The binder covers a largely helical patch on a Corynebacterium protein containing a type IV Mrr restriction endonuclease domain. The surface mixes nonpolar and aromatic side chains with charged ones, and an 84-residue minibinder lies across it with its first and third helices. Every structure and binding verdict here comes from computation, not measurement.

Target sequence: MKQRLLEMHQADNPQQRGRDFEDLIYDLFDLHDLNPERPYNLPGEQIDGFVQIDGFGFIVEVKWERERSGRDIADIFRAKIERRSRVTQGLLITQAGIASTTLDTYSVQSPFMVVTGMEIYSVLDGRTDLRRMLETKKDHLSQTGSCFYDYLKQH

Starting binder: SEEKKRIIREKLKKLKDDRLFDHELTFALLDGDSSVIDEYKSIVSSFSGSSSSSSLSKSSIIKVILKFDEEFDKKEKELKALLQ

The patch includes the target's helical residues K2, L6, H9, Q10, M118, Y121, D125 and L152, with R127 in a loop. Each candidate mutates the binder and is compared with the reference, the best design up to that point.

## R19A+L20F

Q: Does R19A+L20F help or harm predicted binding?

A: It harms it greatly. In the starting binder, helix 1 rests R19 against the target's R127, despite their like charges, and L20 against the target's L152 and K153. The candidate cannot be placed reliably on the target. Alanine gives up reach and phenylalanine adds bulk, and either could be responsible.

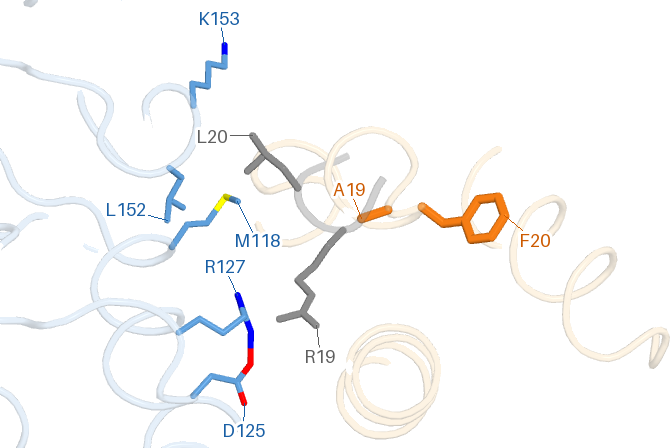
R19A+L20F is laid onto the earlier pose near target R127, L152 and K153, with old side chains gray, new ones orange and target residues blue. In every panel, a dashed line is a polar contact in that particular model; the discussion ignores those that don't recur across predictions.

## H23M

Q: If we introduce H23M, should we expect better binding?

A: No, expect no meaningful change. Methionine in helix 1 lies against the target's Y121 as histidine does, suggesting that a flexible nonpolar chain can stand in for the ring. The binder gains contacts with target R127 and loses one with M118. The reference stays.

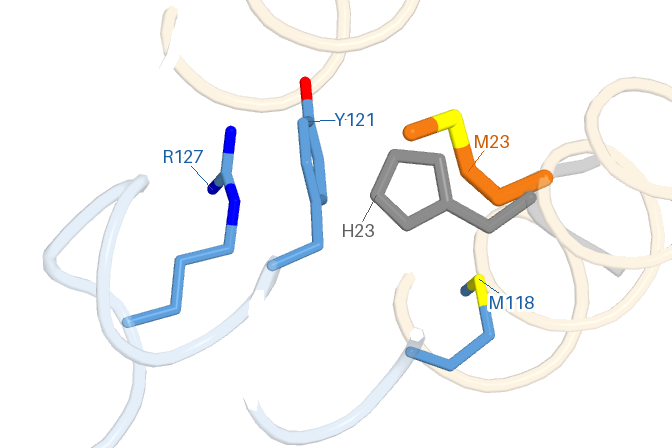
H23M is shown with target M118, Y121 and R127.

## D31N

Q: Does D31N leave predicted binding better or worse?

A: Better. In helix 1, aspartate hydrogen-bonds to the target's H9, whereas asparagine bonds to the target's Q95. The neutral amide can donate as well as accept hydrogen bonds, which may suit this spot. Binder D73 also gains a salt bridge to target R127, so the benefit need not be local. D31N joins the reference.

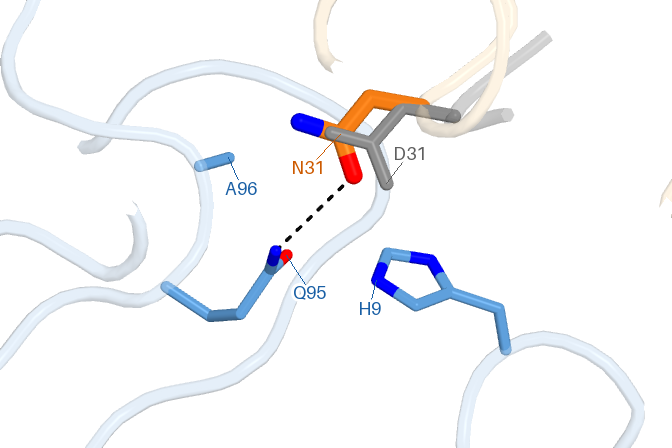
D31N is shown with target H9, Q95 and A96.

## E24K

Q: True or false: E24K strengthens predicted binding.

A: False; it is essentially unchanged. Both side chains lean from helix 1 onto the target's M118. That contact probably uses their carbon stems, which would explain why reversing the charge matters so little. The reference keeps E24.

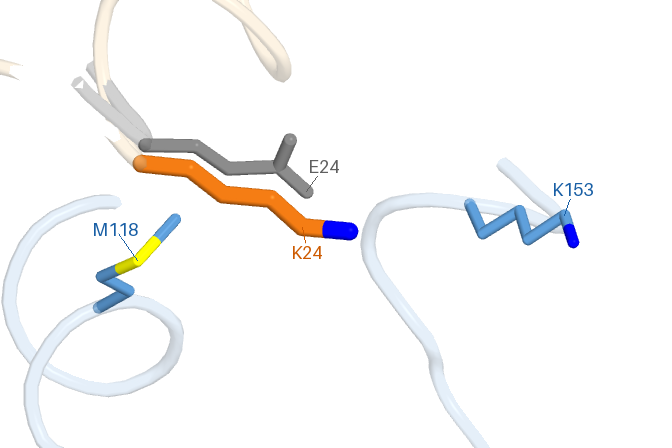
E24K is shown with target M118 and K153.

## D69L

Q: Does D69L reduce the binder's predicted affinity?

A: Yes, drastically. D69 in helix 3 hydrogen-bonds to the target's Y121 and, in the starting model, forms a salt bridge with target K2. Leucine can do neither, and no dependable binding pose emerges. These polar links appear to outweigh any repulsion from the target's nearby D125.

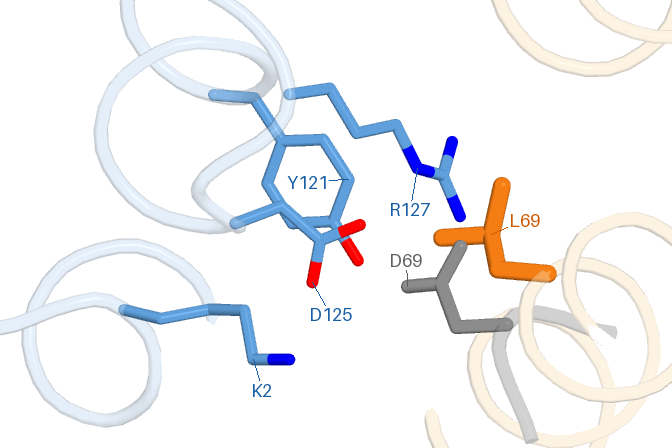
D69L is shown with target K2, Y121, D125 and R127.

## E24Q+F68L

Q: Is E24Q+F68L predicted to help or harm binding?

A: It helps, and both mutations enter the reference. Glutamine keeps the helix 1 contact with target M118 while shedding a charge. Position 68 in helix 3 has no lasting target contact with either side chain, and binder D73 loses its salt bridge to target R127. The contacts do not explain the gain, and neither mutation can be credited alone.

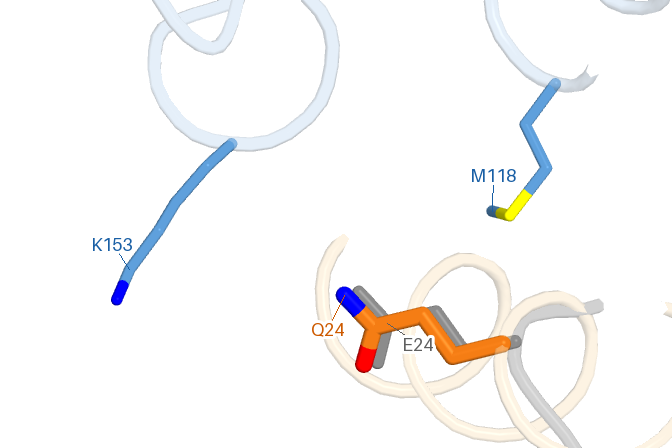
E24Q is shown with target M118 and K153.

## D22S

Q: Should we expect D22S to improve binding?

A: Yes, improvement is expected. Neither residue at this helix 1 position holds onto the target. Across the binder, however, helix 3 picks up contacts: I65 with target L6, L66 with target Q3, and the D69 salt bridge with target K2. An indirect change in seating is a plausible cause. D22S is carried forward.

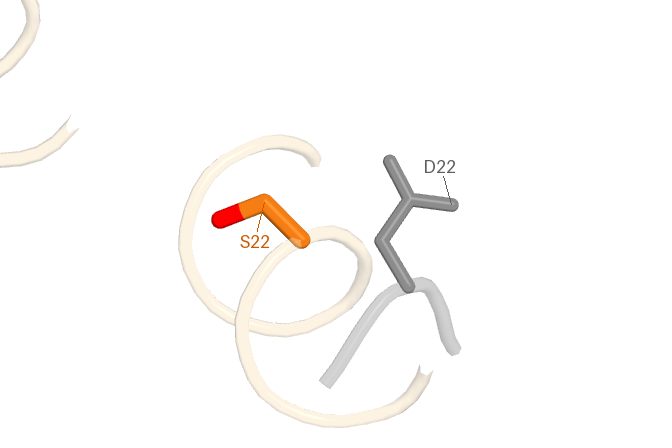
D22S is shown, with no target residue close enough to draw.

## R19K

Q: With R19K, is modelled binding better or worse than the reference's?

A: Worse. In the reference, R19 forms a salt bridge with the target's D125 and lies against its R127. Lysine does both too, so the contacts alone do not explain the decline. Arginine's broad, flat guanidinium group may pair and stack better here.

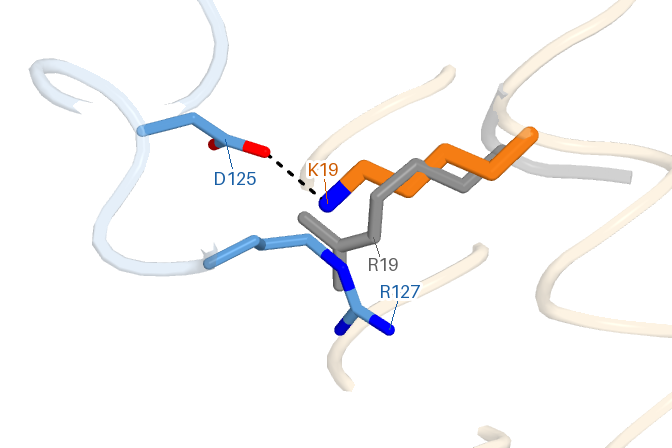
R19K is shown with target D125 and R127.

## I62K

Q: True or false: I62K makes predicted binding stronger.

A: False; it gets much weaker. I62 in helix 3 nestles against the target's L6 and Q10. Lysine keeps L6 and adds a salt bridge to target E7, but loses Q10, and binder D69 loses its bridge to target K2. The new charge pair seems a poor trade for a snug nonpolar fit.

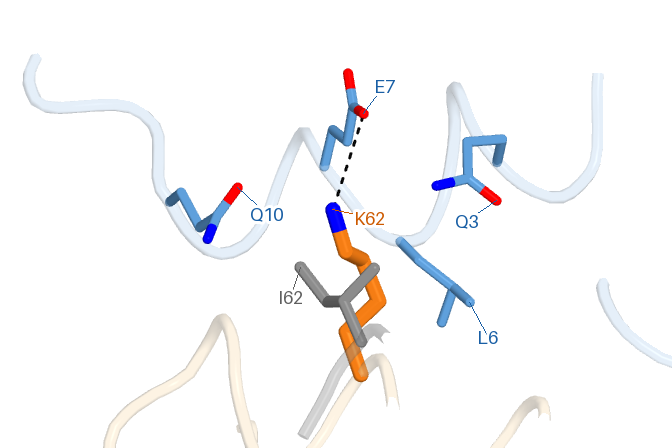
I62K is shown with target Q3, L6, E7 and Q10.

## F21K+K63E

Q: Does F21K+K63E lower the computed affinity?

A: Yes, it lowers it. Neither position, in helices 1 and 3 respectively, steadily touches the target before or after. Yet amid several shifts, binder F27 leaves target L6 and binder I65 leaves target Y121. The pair may disturb how the binder's helices sit together, though their separate effects are unknown.

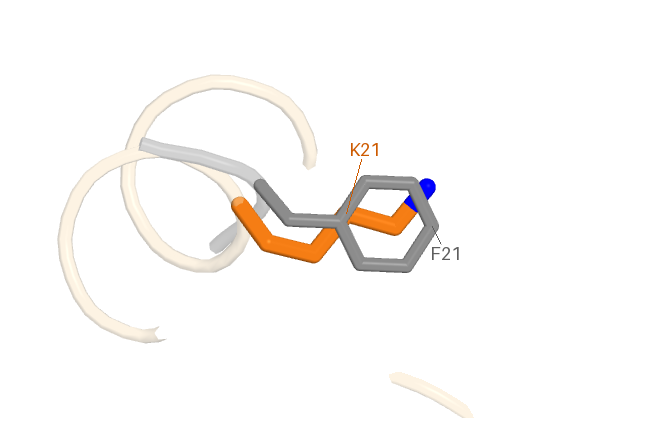
F21K is shown, with no target residue near enough to draw.

## K77R

Q: In the prediction, does K77R help or harm binding?

A: Neither, really. The swap preserves a positive charge in helix 3, and neither side chain has a stable partner on the target. The reference keeps K77.

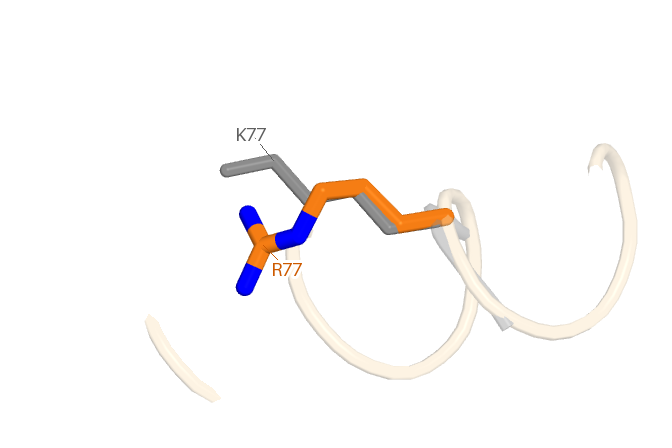
K77R is shown, with no target residue within drawing range.

## E76G

Q: If we make E76G, should binding be expected to improve?

A: No, expect a decline. In the reference, E76 reaches from helix 3 to form a salt bridge with the target's R127. Glycine removes that link and also tends to loosen helices, so both effects may contribute.

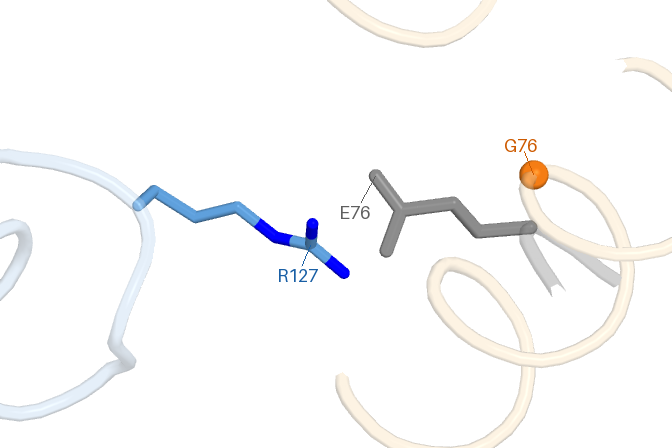
E76G is shown with target R127.

## L30H+D69E

Q: Does L30H+D69E leave the binder better or worse in predicted binding?

A: Far worse. In the reference, L30 in helix 1 rests on target H9, while D69 links target K2 and Y121. The candidate has no trustworthy pose. Histidine makes a nonpolar contact more polar, and glutamate keeps the charge but pushes it farther out. Either could spoil the fit.

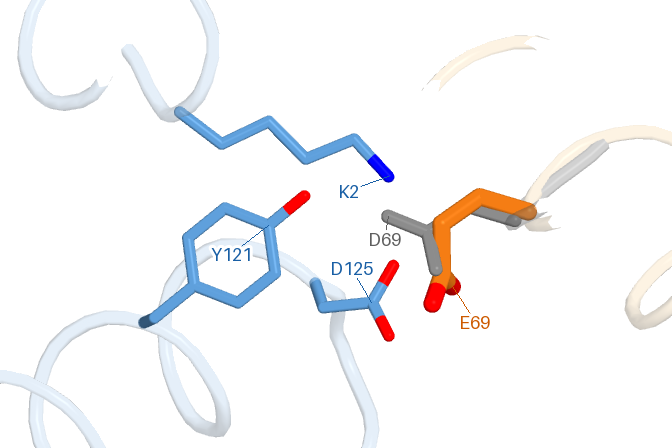
D69E is laid onto the earlier pose beside target K2, Y121 and D125.

## S60G

Q: True or false: S60G tightens modelled binding.

A: False; binding stays about level. This helix 3 position has no persistent target contact as serine or glycine, and any added flexibility seems tolerated. The reference keeps S60.

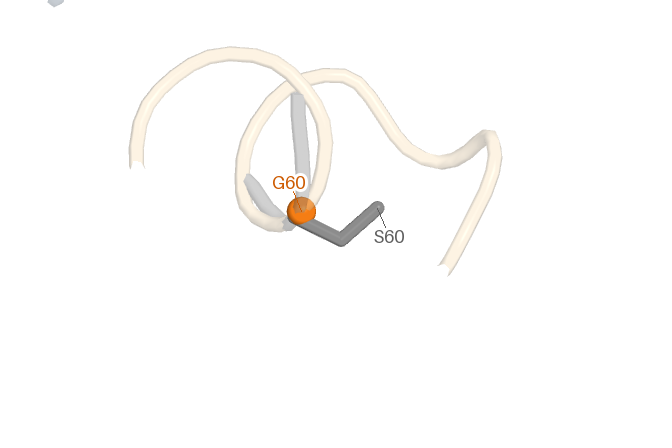
S60G is shown, with no target residue close enough to appear.

## I62V

Q: Is I62V expected to reduce affinity?

A: Yes, it reduces it. Valine, one carbon smaller than isoleucine, still meets the target's L6 but no longer reaches its Q10. Lysine loses that contact too, suggesting that the site rewards isoleucine's size and shape as well as its nonpolar character.

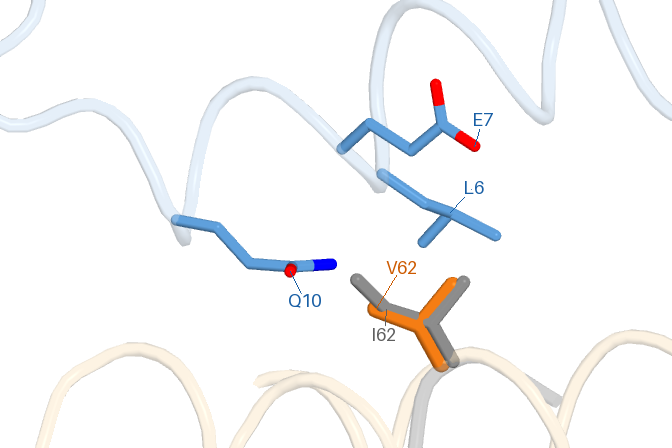
I62V is shown with target L6, E7 and Q10.

## F27W

Q: Does F27W help or harm computed binding?

A: It harms it. F27 in helix 1 sits among the target's L6, M118 and Y121. Tryptophan keeps these, adds target L5 and G117, and hydrogen-bonds to the side chain and backbone of target Q95. The extra contacts do not account for a decline; perhaps the larger ring crowds a space that phenylalanine already fills.

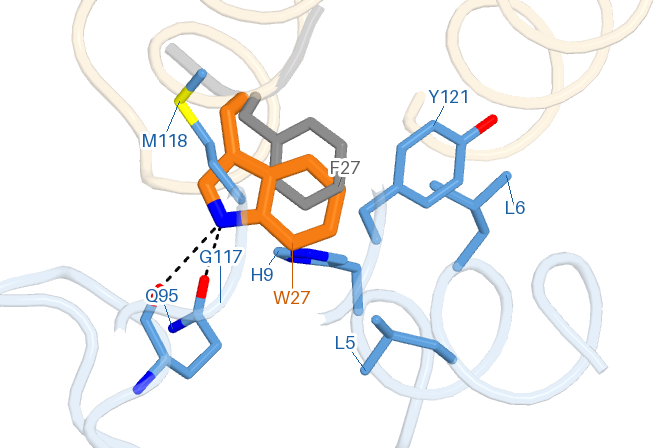
F27W is shown with target L5, L6, Q95, G117, M118 and Y121.

## L20V+L66F

Q: Should we expect an improvement from L20V+L66F?

A: No, expect a steep decline in binding. In helix 1, valine loses leucine's contact with target L152 and only grazes target M118. In helix 3, phenylalanine keeps leucine's contacts with target K2, Q3 and L6, but neighbouring binder I65 comes away from L6. Lost reach, added bulk or both may be at fault.

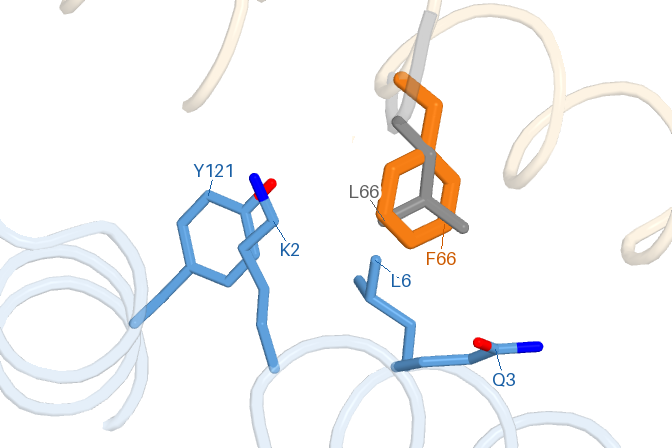
L66F is shown with target K2, Q3, L6 and Y121.

## H23Y

Q: Is predicted binding better or worse with H23Y?

A: Worse. Tyrosine gives up histidine's contact with target Y121 and merely brushes target M118, D125 and R127. The binder also loses the E76 salt bridge to R127 and the K16 hydrogen bond to the backbone of target H155. Since methionine is tolerated, the long, rigid ring may simply fit poorly.

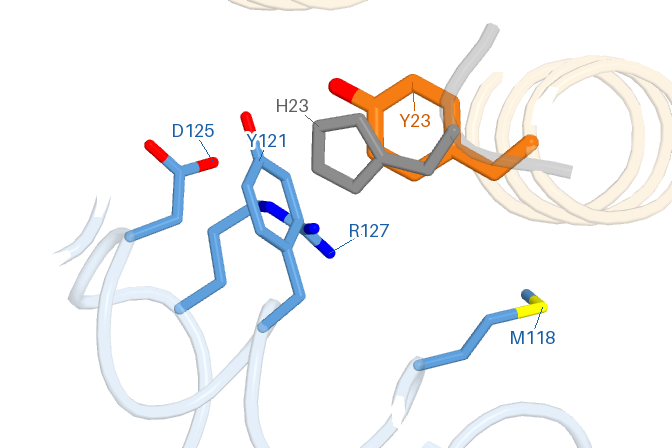
H23Y is shown with target M118, Y121, D125 and R127.

## R19Y+H23F

Q: True or false: R19Y+H23F improves predicted binding.

A: False; it weakens sharply. Tyrosine at 19 still lies against target R127 but loses arginine's salt bridge to target D125. Phenylalanine at 23 keeps target Y121 and adds M118, while binder F27 and I65 both leave target L6. The lost charge pair and the shifted packing are both plausible causes, and the two mutations cannot be separated.

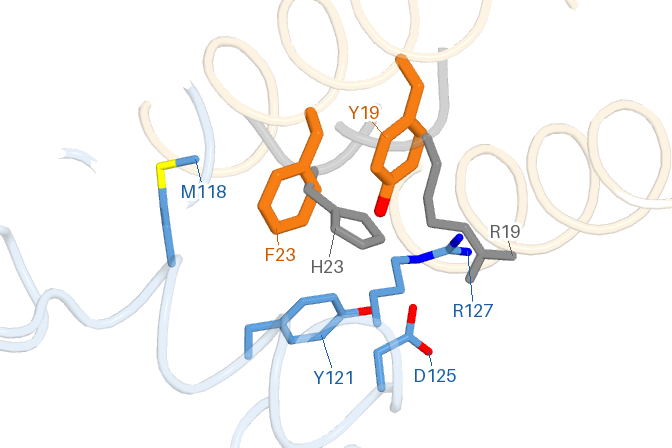
R19Y+H23F is shown with target M118, Y121, D125 and R127.

## What the predictions favor

The best design carries D22S+E24Q+D31N+F68L. It is predicted to bind far better than the starting binder, with a confidently modelled interface.

Final binder: SEEKKRIIREKLKKLKDDRLFSHQLTFALLNGDSSVIDEYKSIVSSFSGSSSSSSLSKSSIIKVILKLDEEFDKKEKELKALLQ

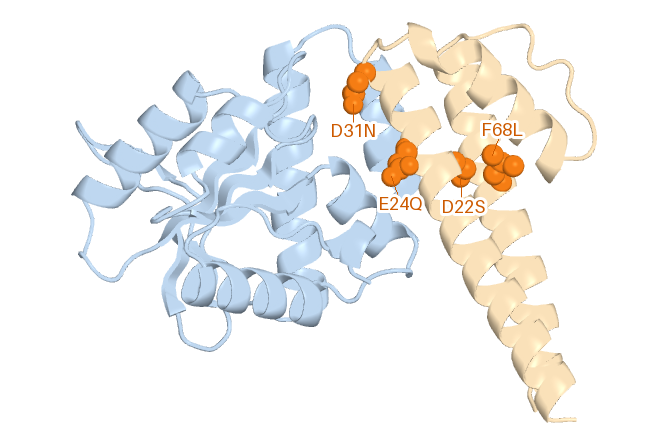
The final complex shows the target in pale blue and the binder in pale orange, with side chains that differ from the start as orange spheres.

The predictions favor a closely fitted nonpolar centre, with binder F27, I62, I65 and L66 around the target's L6, and F27 and I65 also against its Y121. Phenylalanine suits position 27 and isoleucine suits 62. Histidine or methionine at 23 rests on Y121, while position 24 meets target M118 and tolerates either charge. Binder L20 and L30 cover target L152 and H9, though both are mutated only in pairs.

Around that centre, the models favor aspartate at 69 for target K2 and Y121, arginine at 19 for target D125 and R127, and glutamate at 76 for R127. Binder K16 and K58 add untested hydrogen bonds to the target's backbone. Each accepted step replaces an acid in helix 1 with a neutral polar residue, but the reason for the gains is uncertain: E24K brings none, and N31's bond to target Q95 does not persist in the final model.

The predictions argue against enlarging F27, shortening or charging I62, putting tyrosine at 23, and giving up R19, D69 or E76. On this surface, an added contact or salt bridge appears to be no substitute for a good fit.